# Mutating a nanobody against a yippee-like protein

The target is Protein yippee-like from Nosematidae.

Target sequence: MTQQILRNPFVVQCKACNFIICDSFSLLDYKNNLLIFSSVASTVTIDSNKHTDSDTVYSIIRCKCSNMVGRKYFTTNVDMNGYSGMYFINKECVYSYMLGGNSGCKNVTLHDVAEDVEKLQKLCLYLYKKINNGK

Starting nanobody, numbered sequentially along the chain: QVQLQESGGGLVQAGGSLRLSCAASGSEAHDGLLGWYRQAPGKQRELLASIDYSENPHYADSVKDRFTISRDNAKNTVYLQINSLKPEDTAVYYCNSKFAQKEEIANEYWGQGTQVTVSS

Computed backbone of the complex, before any changes:
């Protein structure tokens, strides 16, 4: 019998294409406009090029659609409080979508339905992969 | 609508240990990201540890050898075991919960804090 009851989980989707970037299971912190995650979805890519800013070194994190969504820091400063190696997602580049919450929308267009279907299809593929755990 | 209540603080001798607990209650308490912070007088509040819903911990470098965070998702409770306490660990320790609601991450909750005092 599972002991875990998951209520109000959320996924983080690219604003440009709705692909899943990560989910609430991996969220470590939230500060300013940044979300800090321990892992990201397998479709997310990390640029091979590294950038150096005074006391930090990072690579750009991109969605499957190539849109920039954040940074992976390899060397962090004091303000990052030891989150070296973690994934810093820019809140402004993503939507957070709460699973199971869609009550109250009364005037729905065909476009709205198409968008919701696409979001659900992508979510279903993501969940299928997690359940099968790389099968 | 999340209430956080810390407990387990108090006065302890240097080299001693304490276990802090934080119970989360309310309609959204189950799904929160949980963390522990502290604030010494005249200093900024600092993150000590956080733990994701899959129970993977993360620690600030300054405490990673001495502090252990854990969570019990069934009880909506997070724990911080603090060992080898030093006088500089004296501070108010705060529990924190963060979570998204709808299409934004906006909800953050803090407990009232529990005092930890380490005597030399």
């Amino acid at each position: 019998m599972t002991q875990q009851i998951l209520r109000n989980p959320f996924v983080v989707q690219c604003k440009a294409c709705n692909f899943i970037i990560c989910d609430s299971f991996s969220l470590l912190d939230y500060k300013n406009n940044l979300l800090i995650f321990s892992s990201v979805a397998s479709t997310v890519t990390i640029d091979s090029n590294k950038h150096t800013d005074s006391d930090t070194v990072y690579s750009i994190i991109r969605c499957k659609c190539s849109n920039m969504v954040g940074r992976k820091y390899f060397t962090t400063n004091v303000d990052m409080n030891g989150y070296s190696g973690m994934y810093f997602i820019n809140k402004e580049c993503v939507y957070s979508y709460m699973l199971g919450g869609n009550s109250g929308c009364k005037n729905v267009t065909l476009h709205d339905v198409a968008e919701d279907v696409e979001k659900l299809q992508k979510l279903c593929l993501y969940l299928y992969k997690k359940i099968n755990n790389g099968k | 609508q999340v209430q956080l209540q810390e407990s387990g603080g108090g006065l302890v001798q240097a080299g001693g240990s304490l276990r802090l607990s934080c119970a989360a209650s309310g309609s959204e308490a189950h799904d929160g990201l949980l963390g522990w912070y502290r604030q010494a007088p005249g200093k900024q509040r600092e993150l000590l540890a956080s733990i994701d819903y899959s129970e993977n911990p993360h620690y600030a470098d300054s405490v990673k050898d001495r502090f252990t965070i854990s969570r019990d998702n069934a009880k909506n409770t997070v724990y911080l075991q603090i060992n080898s306490l030093k006088p500089e660990d004296t501070a108010v320790y705060y529990c924190n919960s963060k979570f998204a609601q709808k299409e934004e991450i906006a909800n953050e909750y803090w407990g009232q804090g529990t005092q930890v005092t380490v005597s030399s």

All structures and binding effects described here are predicted by computation, not measured in a laboratory.

1. Upon Asp31Asn in CDR1 and His58Met in CDR2, the complex is predicted to form less readily than with the starting nanobody, which remains the current lead. Binder Asp31 hydrogen-bonds to the backbone of target Arg7 and Asn8, while binder His58 lies against target Leu28 and Tyr83 and bonds to the Gly82 backbone. The mutations remove a negative charge and a hydrogen-bonding ring, and either loss could matter. The design cannot be placed reliably on the target, so its contacts are unknown.

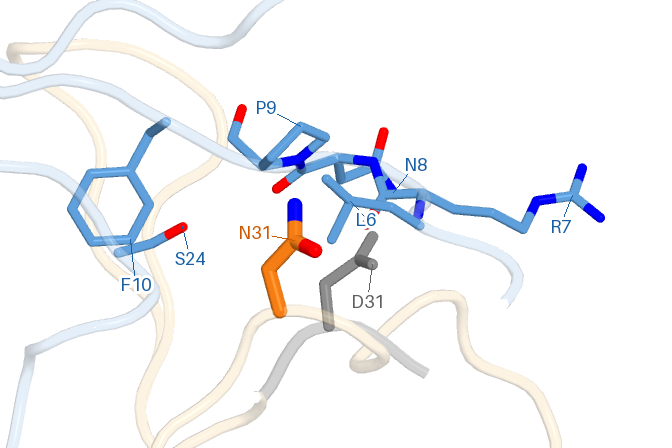
Asp31Asn, laid onto the earlier pose near target Arg7 and Asn8, with the old side chain gray, the new one orange and target residues blue. In every panel, a dashed line is a polar contact in that particular model; some don't hold up in repeat predictions, and the text doesn't count them.

2. Predicted binding after Lys102Ala and Glu104Phe, both in CDR3, is far better than that of the current lead. Binder Glu104 offers only a backbone hydrogen bond to target Ser96, whereas phenylalanine nestles among target Phe10, Leu35, Lys91, Tyr95 and Ser96. Binder Ala102 rests on target Met98, which the lysine only grazes. The nanobody also shifts, adding a backbone bond from its Ser54 to target Phe25. Covering a largely nonpolar patch with a ring is a plausible source of the gain, although the mutations are not tested separately. Both are carried forward.

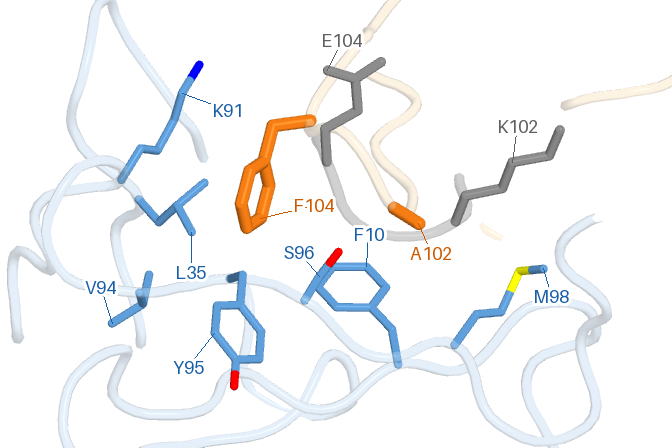
Glu104Phe and Lys102Ala beside target Phe10, Leu35, Lys91, Tyr95, Ser96 and Met98.

3. Binding to the target after His30Ser in CDR1 and Ala100Phe in CDR3 is predicted to be reduced. Binder Ser30 keeps the histidine's contact with target Arg7 but not with Leu6. Binder Phe100 reaches target Phe10, Leu27 and Leu35 as well as Tyr30, the alanine's partner. Elsewhere, packing on target Tyr83 and Gln4 is lost, so local gains may be outweighed across the interface. Neither mutation is kept.

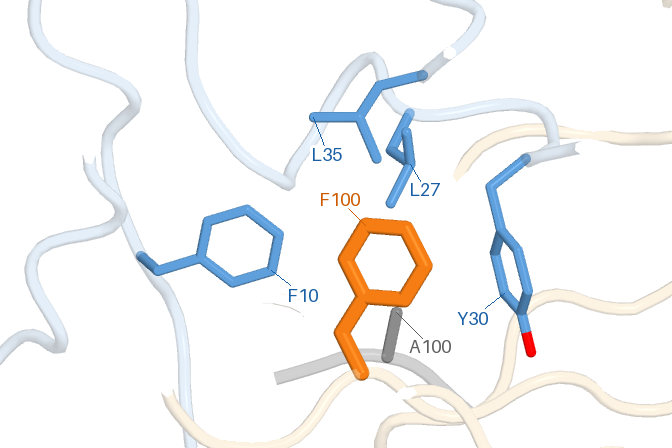
Ala100Phe among target Phe10, Leu27, Tyr30 and Leu35.

4. Our model estimates that Tyr53Arg and His58Asn, both in CDR2, greatly diminish binding. Binder Tyr53 lies across target Gln4, Ile5, Leu6 and Phe25 and hydrogen-bonds to the Ile5 and Phe25 backbones; arginine retains only the packing on Leu6 and Phe25. Binder Asn58 preserves the bond to target Gly82 but trades Met86 for Leu28. A flexible, charged side chain probably suits the nonpolar surroundings of binder position 53 less well than a ring does. The current lead stands.

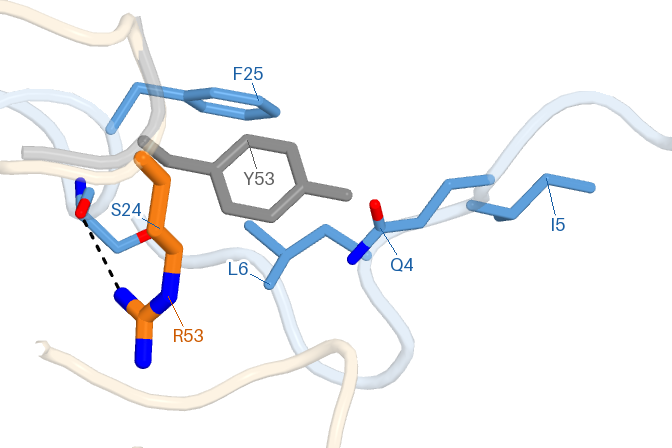
Tyr53Arg beside target Gln4, Ile5, Leu6 and Phe25.

5. Upon Asp52Ser and Tyr53Glu in CDR2, the complex is expected to form far less readily, and the design is dropped. In the current lead, binder Asp52 hydrogen-bonds to target Ser38 and touches Phe25, Ser26 and Leu28. Serine may be too short to do the same, and glutamate would bring a charge toward target Leu6 and Phe25. No dependable arrangement emerges, so these explanations rest on the old contacts alone.

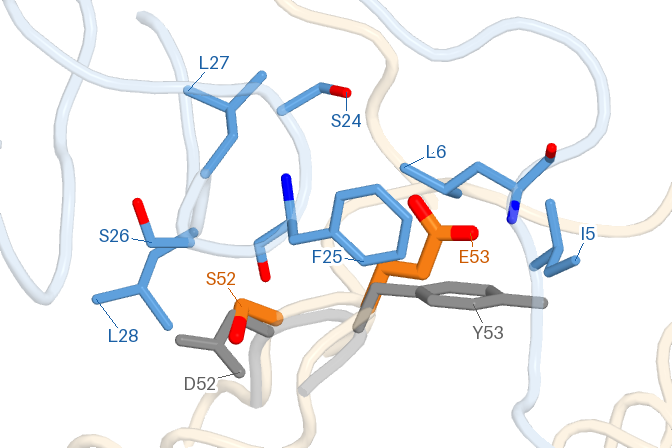
Asp52Ser and Tyr53Glu, laid onto the earlier pose near target Leu6, Phe25, Ser26 and Leu28.

6. Computed binding after Gly32Asn in CDR1 and Ala106Gln in CDR3 is better than that of the current lead. Binder position 32 has no stable target contact before or after, and Gln106 leans on target Tyr30 as the alanine does. The differences lie nearby: binder Lys98 and Phe99 gain hydrogen bonds to target Tyr30, and binder Phe104 reaches target Leu27, while some contacts with target Leu6, Asn8 and Leu28 lapse. The benefit may therefore be indirect, arising from how the loops sit. Both mutations are carried forward.

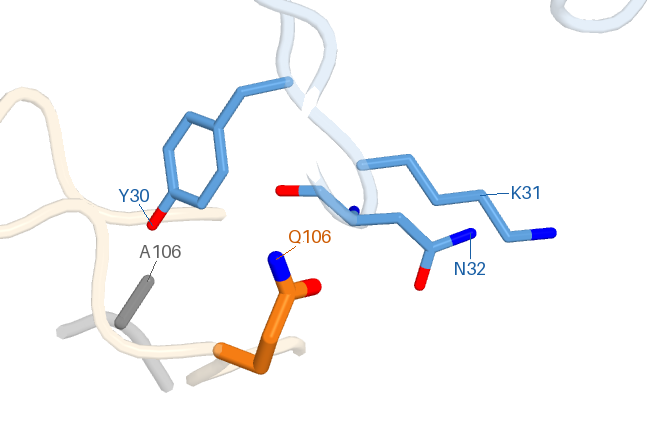
Ala106Gln beside target Tyr30, Lys31 and Asn32.

7. Binding to the target after Asn56Arg in CDR2 and Ala102Tyr in CDR3 is reduced in the prediction. Binder Arg56 reaches target Ser26, whereas the asparagine hardly meets the target. Binder Tyr102 stays on target Phe10 but lacks the backbone bond that Ala102 now makes to target Ser96. Binder Phe104 also loses target Leu27 and Tyr30, suggesting that the added bulk displaces this stretch of CDR3. The pair is set aside.

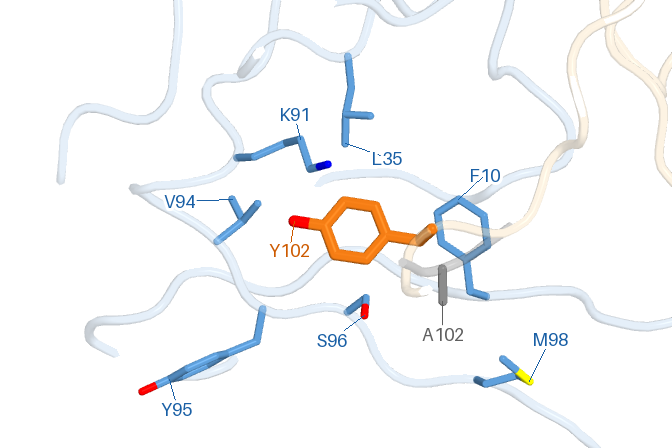
Ala102Tyr near target Phe10, Ser96 and Met98.

8. Our model estimates that Ala29Ser in CDR1 and Ser54Gly in CDR2 diminish binding, so neither is retained. Binder position 29 makes no lasting target contact in either form, and Gly54 keeps the serine's backbone bond to target Phe25. The contacts do not explain the decline, though glycine can make a loop more flexible and costlier to order.

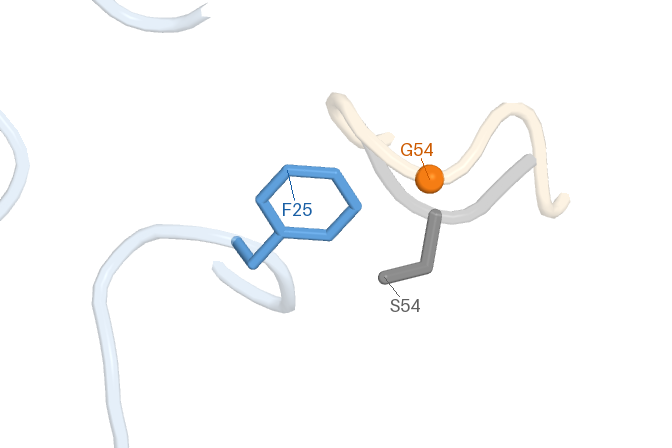
Ser54Gly next to target Phe25.

9. Upon Asp31Ser in CDR1 and Lys98Arg in CDR3, the complex is predicted to form far less readily. In the current lead, binder Lys98 forms a salt bridge with target Asp29 and bonds to the Tyr30 backbone, while binder Asp31 holds the backbone of target Arg7 and Asn8. Arginine keeps the positive charge but changes its shape and reach, and serine is shorter than aspartate and neutral. Either might disrupt these polar links, but the new placement is too uncertain to tell. Both are discarded.

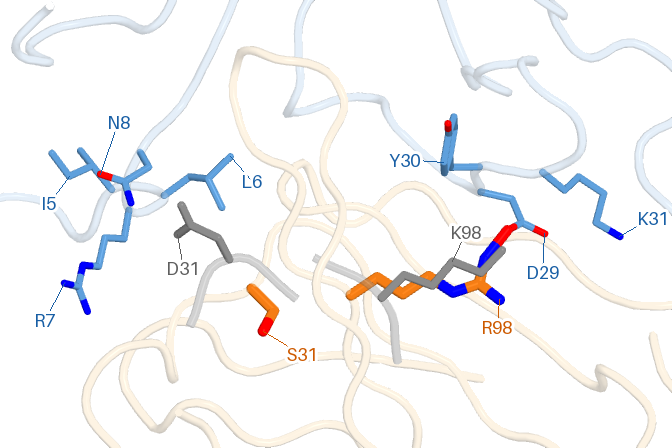
Lys98Arg and Asp31Ser with target Arg7, Asn8, Asp29 and Tyr30.

10. Modelled binding after Ala29Ser in CDR1 and Ala100Phe in CDR3 is worse than that of the current lead, which stays in place. Binder Ala100 only skims the target, whereas phenylalanine presses on target Phe10, Leu27, Leu28 and Asp29. The nanobody moves, and its His30 and Asp31 lose target Arg7, which binder Ser29 merely brushes. As in design 3, a ring at binder position 100 seems to gain contacts at the expense of others.

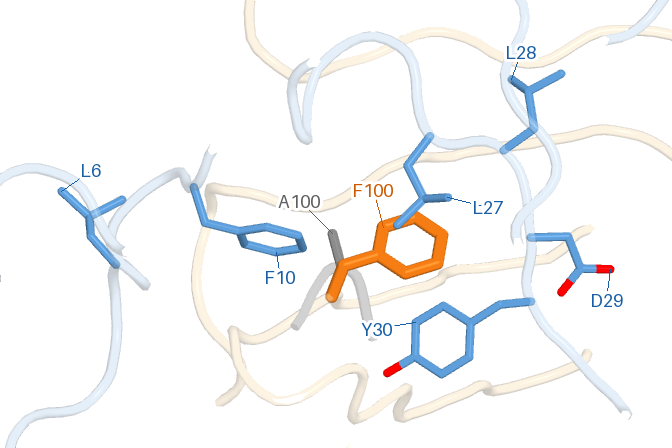
Ala100Phe against target Phe10, Leu27, Leu28 and Asp29.

11. Binding to the target after His30Ser in CDR1 and Tyr53Arg in CDR2 is predicted to be sharply reduced. Binder Ser30 scarcely reaches target Arg7, on which the histidine rests. Binder Arg53 keeps target Leu6 and Phe25 but loses Ile5, and binder Asp31 gives up its bond to the target Asn8 backbone. Together with design 4, this suggests that arginine replaces the tyrosine poorly, although neither design isolates it. The current lead is unchanged.

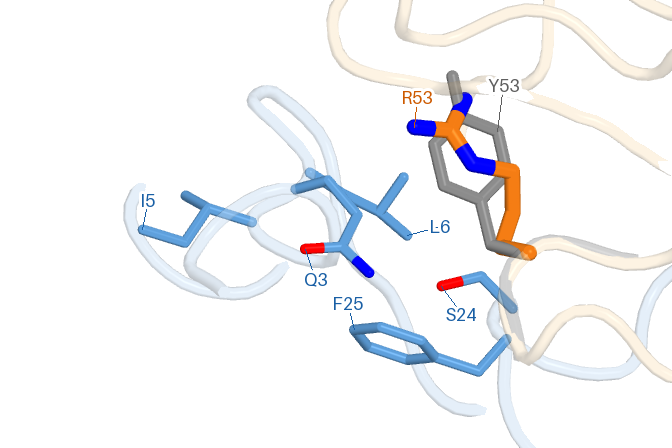
Tyr53Arg near target Ile5, Leu6 and Phe25.

12. Our model estimates that Asp31Glu in CDR1 and Phe99Gly in CDR3 diminish binding. Binder Glu31 preserves the bonds to the target Arg7 and Asn8 backbone, and binder Gly99 preserves the backbone bond to target Tyr30, so the contacts leave the result unexplained. A longer acid and a looser backbone might each carry a cost in flexibility. Neither is adopted.

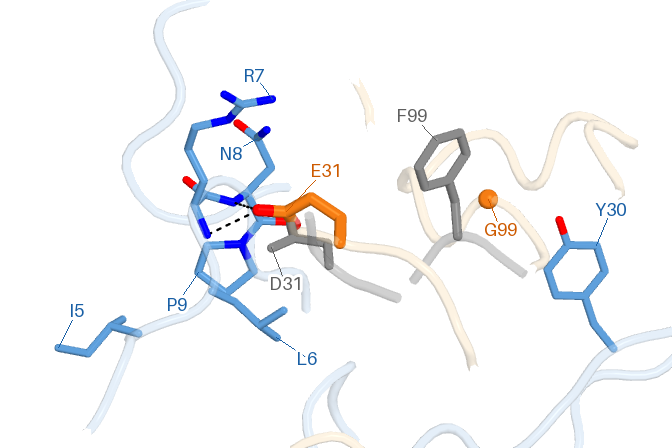
Asp31Glu and Phe99Gly with target Leu6, Arg7, Asn8 and Tyr30.

13. Upon Leu33His in CDR1 and Tyr53Asp in CDR2, the complex is expected to form much less readily. In the current lead, binder Leu33 sits against target Leu27 and Tyr30, and binder Tyr53 covers target Ile5, Leu6 and Phe25. Both replacements offer more polar groups to largely nonpolar surfaces, a likely mismatch, although no trustworthy structure is obtained to check it. The design is dropped.

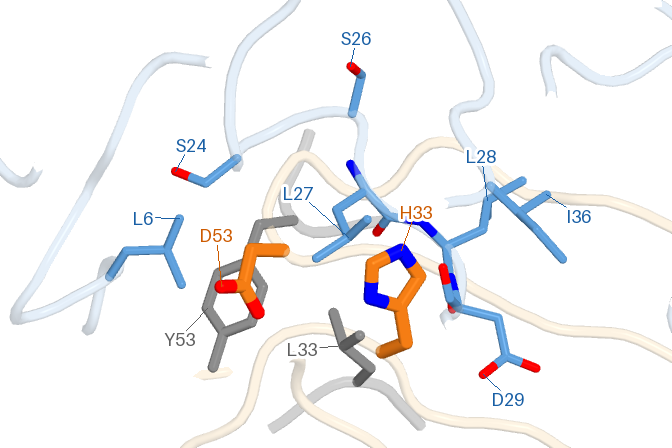
Leu33His and Tyr53Asp, laid onto the earlier pose near target Leu6, Ser26, Leu27 and Asp29.

14. Predicted binding after His30Gln in CDR1 and Phe104His in CDR3 is far worse than that of the current lead. Binder Phe104 fits among target Phe10, Leu27, Tyr30, Leu35 and Lys91, but histidine finds no stable contact. Binder Gln30 only grazes target Arg7, and the nanobody shifts, breaking the bonds from its Lys98 and Phe99 to target Tyr30. A smaller, more polar ring appears insufficient for this patch. Neither mutation is kept.

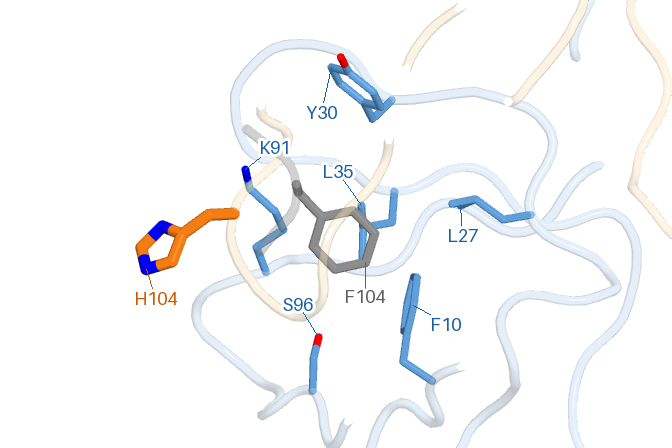
Phe104His with target Phe10, Leu27, Tyr30, Leu35 and Lys91.

15. Binding to the target after Ile51Leu in CDR2 and Phe104Ile in CDR3 is computed to be greatly reduced. Binder position 51 remains at the fringe of the interface, near target Leu28, while binder Ile104 holds none of the phenylalanine's contacts. Nonpolar character alone seems inadequate, perhaps because branched isoleucine lacks the reach and flat face of the ring. The current lead stands.

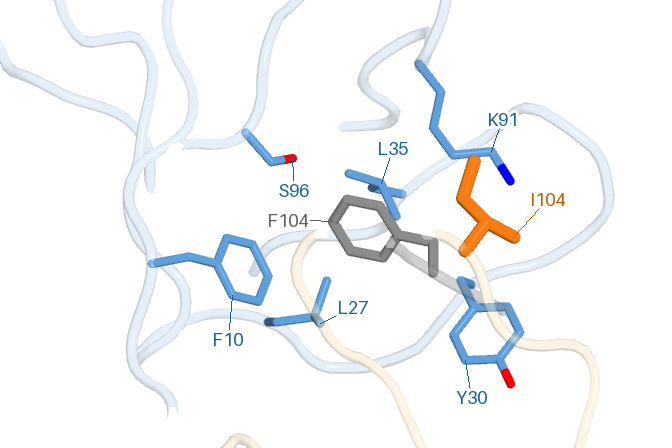
Phe104Ile with target Phe10, Leu27, Tyr30 and Leu35.

16. Our model estimates that Ser50Ile in CDR2 and Phe104Glu in CDR3 strongly diminish binding. Binder Ile50 touches target Leu28 but cannot supply the serine's hydrogen bond to target Tyr83. Glutamate, the original residue at binder position 104, makes no persistent contact, and the nanobody shifts, losing the bonds from its Asp31 to target Arg7 and Asn8. This agrees with design 2 in favoring phenylalanine, though Ser50Ile may share the cost. Both are rejected.

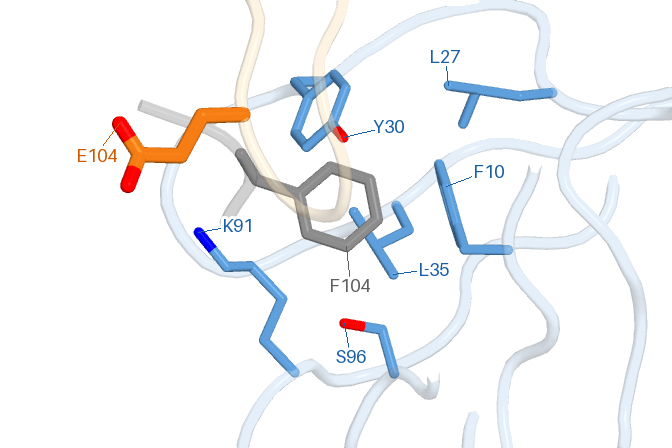
Phe104Glu with target Phe10, Leu35, Lys91 and Ser96.

The best overall is design 6, which carries Gly32Asn, Lys102Ala, Glu104Phe and Ala106Gln. It is predicted to bind far better than the starting nanobody, and its interface is modelled with moderate confidence.

Final sequence: QVQLQESGGGLVQAGGSLRLSCAASGSEAHDNLLGWYRQAPGKQRELLASIDYSENPHYADSVKDRFTISRDNAKNTVYLQINSLKPEDTAVYYCNSKFAQAEFIQNEYWGQGTQVTVSS

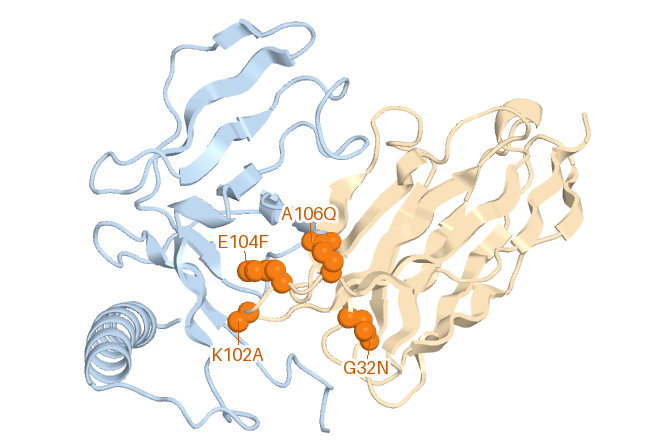
The final complex, with the target pale blue, the binder pale orange and side chains that differ from the start as orange spheres.

Because the mutations come in pairs, preferences at single positions are inferences. The predictions most consistently favor two aromatic anchors: binder Phe104 on the patch around target Phe10, Leu27, Tyr30 and Leu35, and binder Tyr53 on target Ile5, Leu6 and Phe25. Every design that replaces either has much weaker predicted binding.

Around these anchors, the predictions favor keeping nonpolar binder Leu33 against target Leu27, along with a set of polar links. These join binder Asp31 to the target Arg7 and Asn8 backbone, Lys98 to target Asp29, Asp52 to target Ser38, His58 to target Gly82 and Ser50 to target Tyr83. They also favor small residues at binder positions 100 and 102, and binder Asn32 and Gln106 as a pair. They disfavor charge at either anchor, extra rings at binder positions 100 and 102, and glycine at 54 or 99. Even charge-preserving mutations at binder positions 31 and 98 appear only in designs predicted to bind more weakly.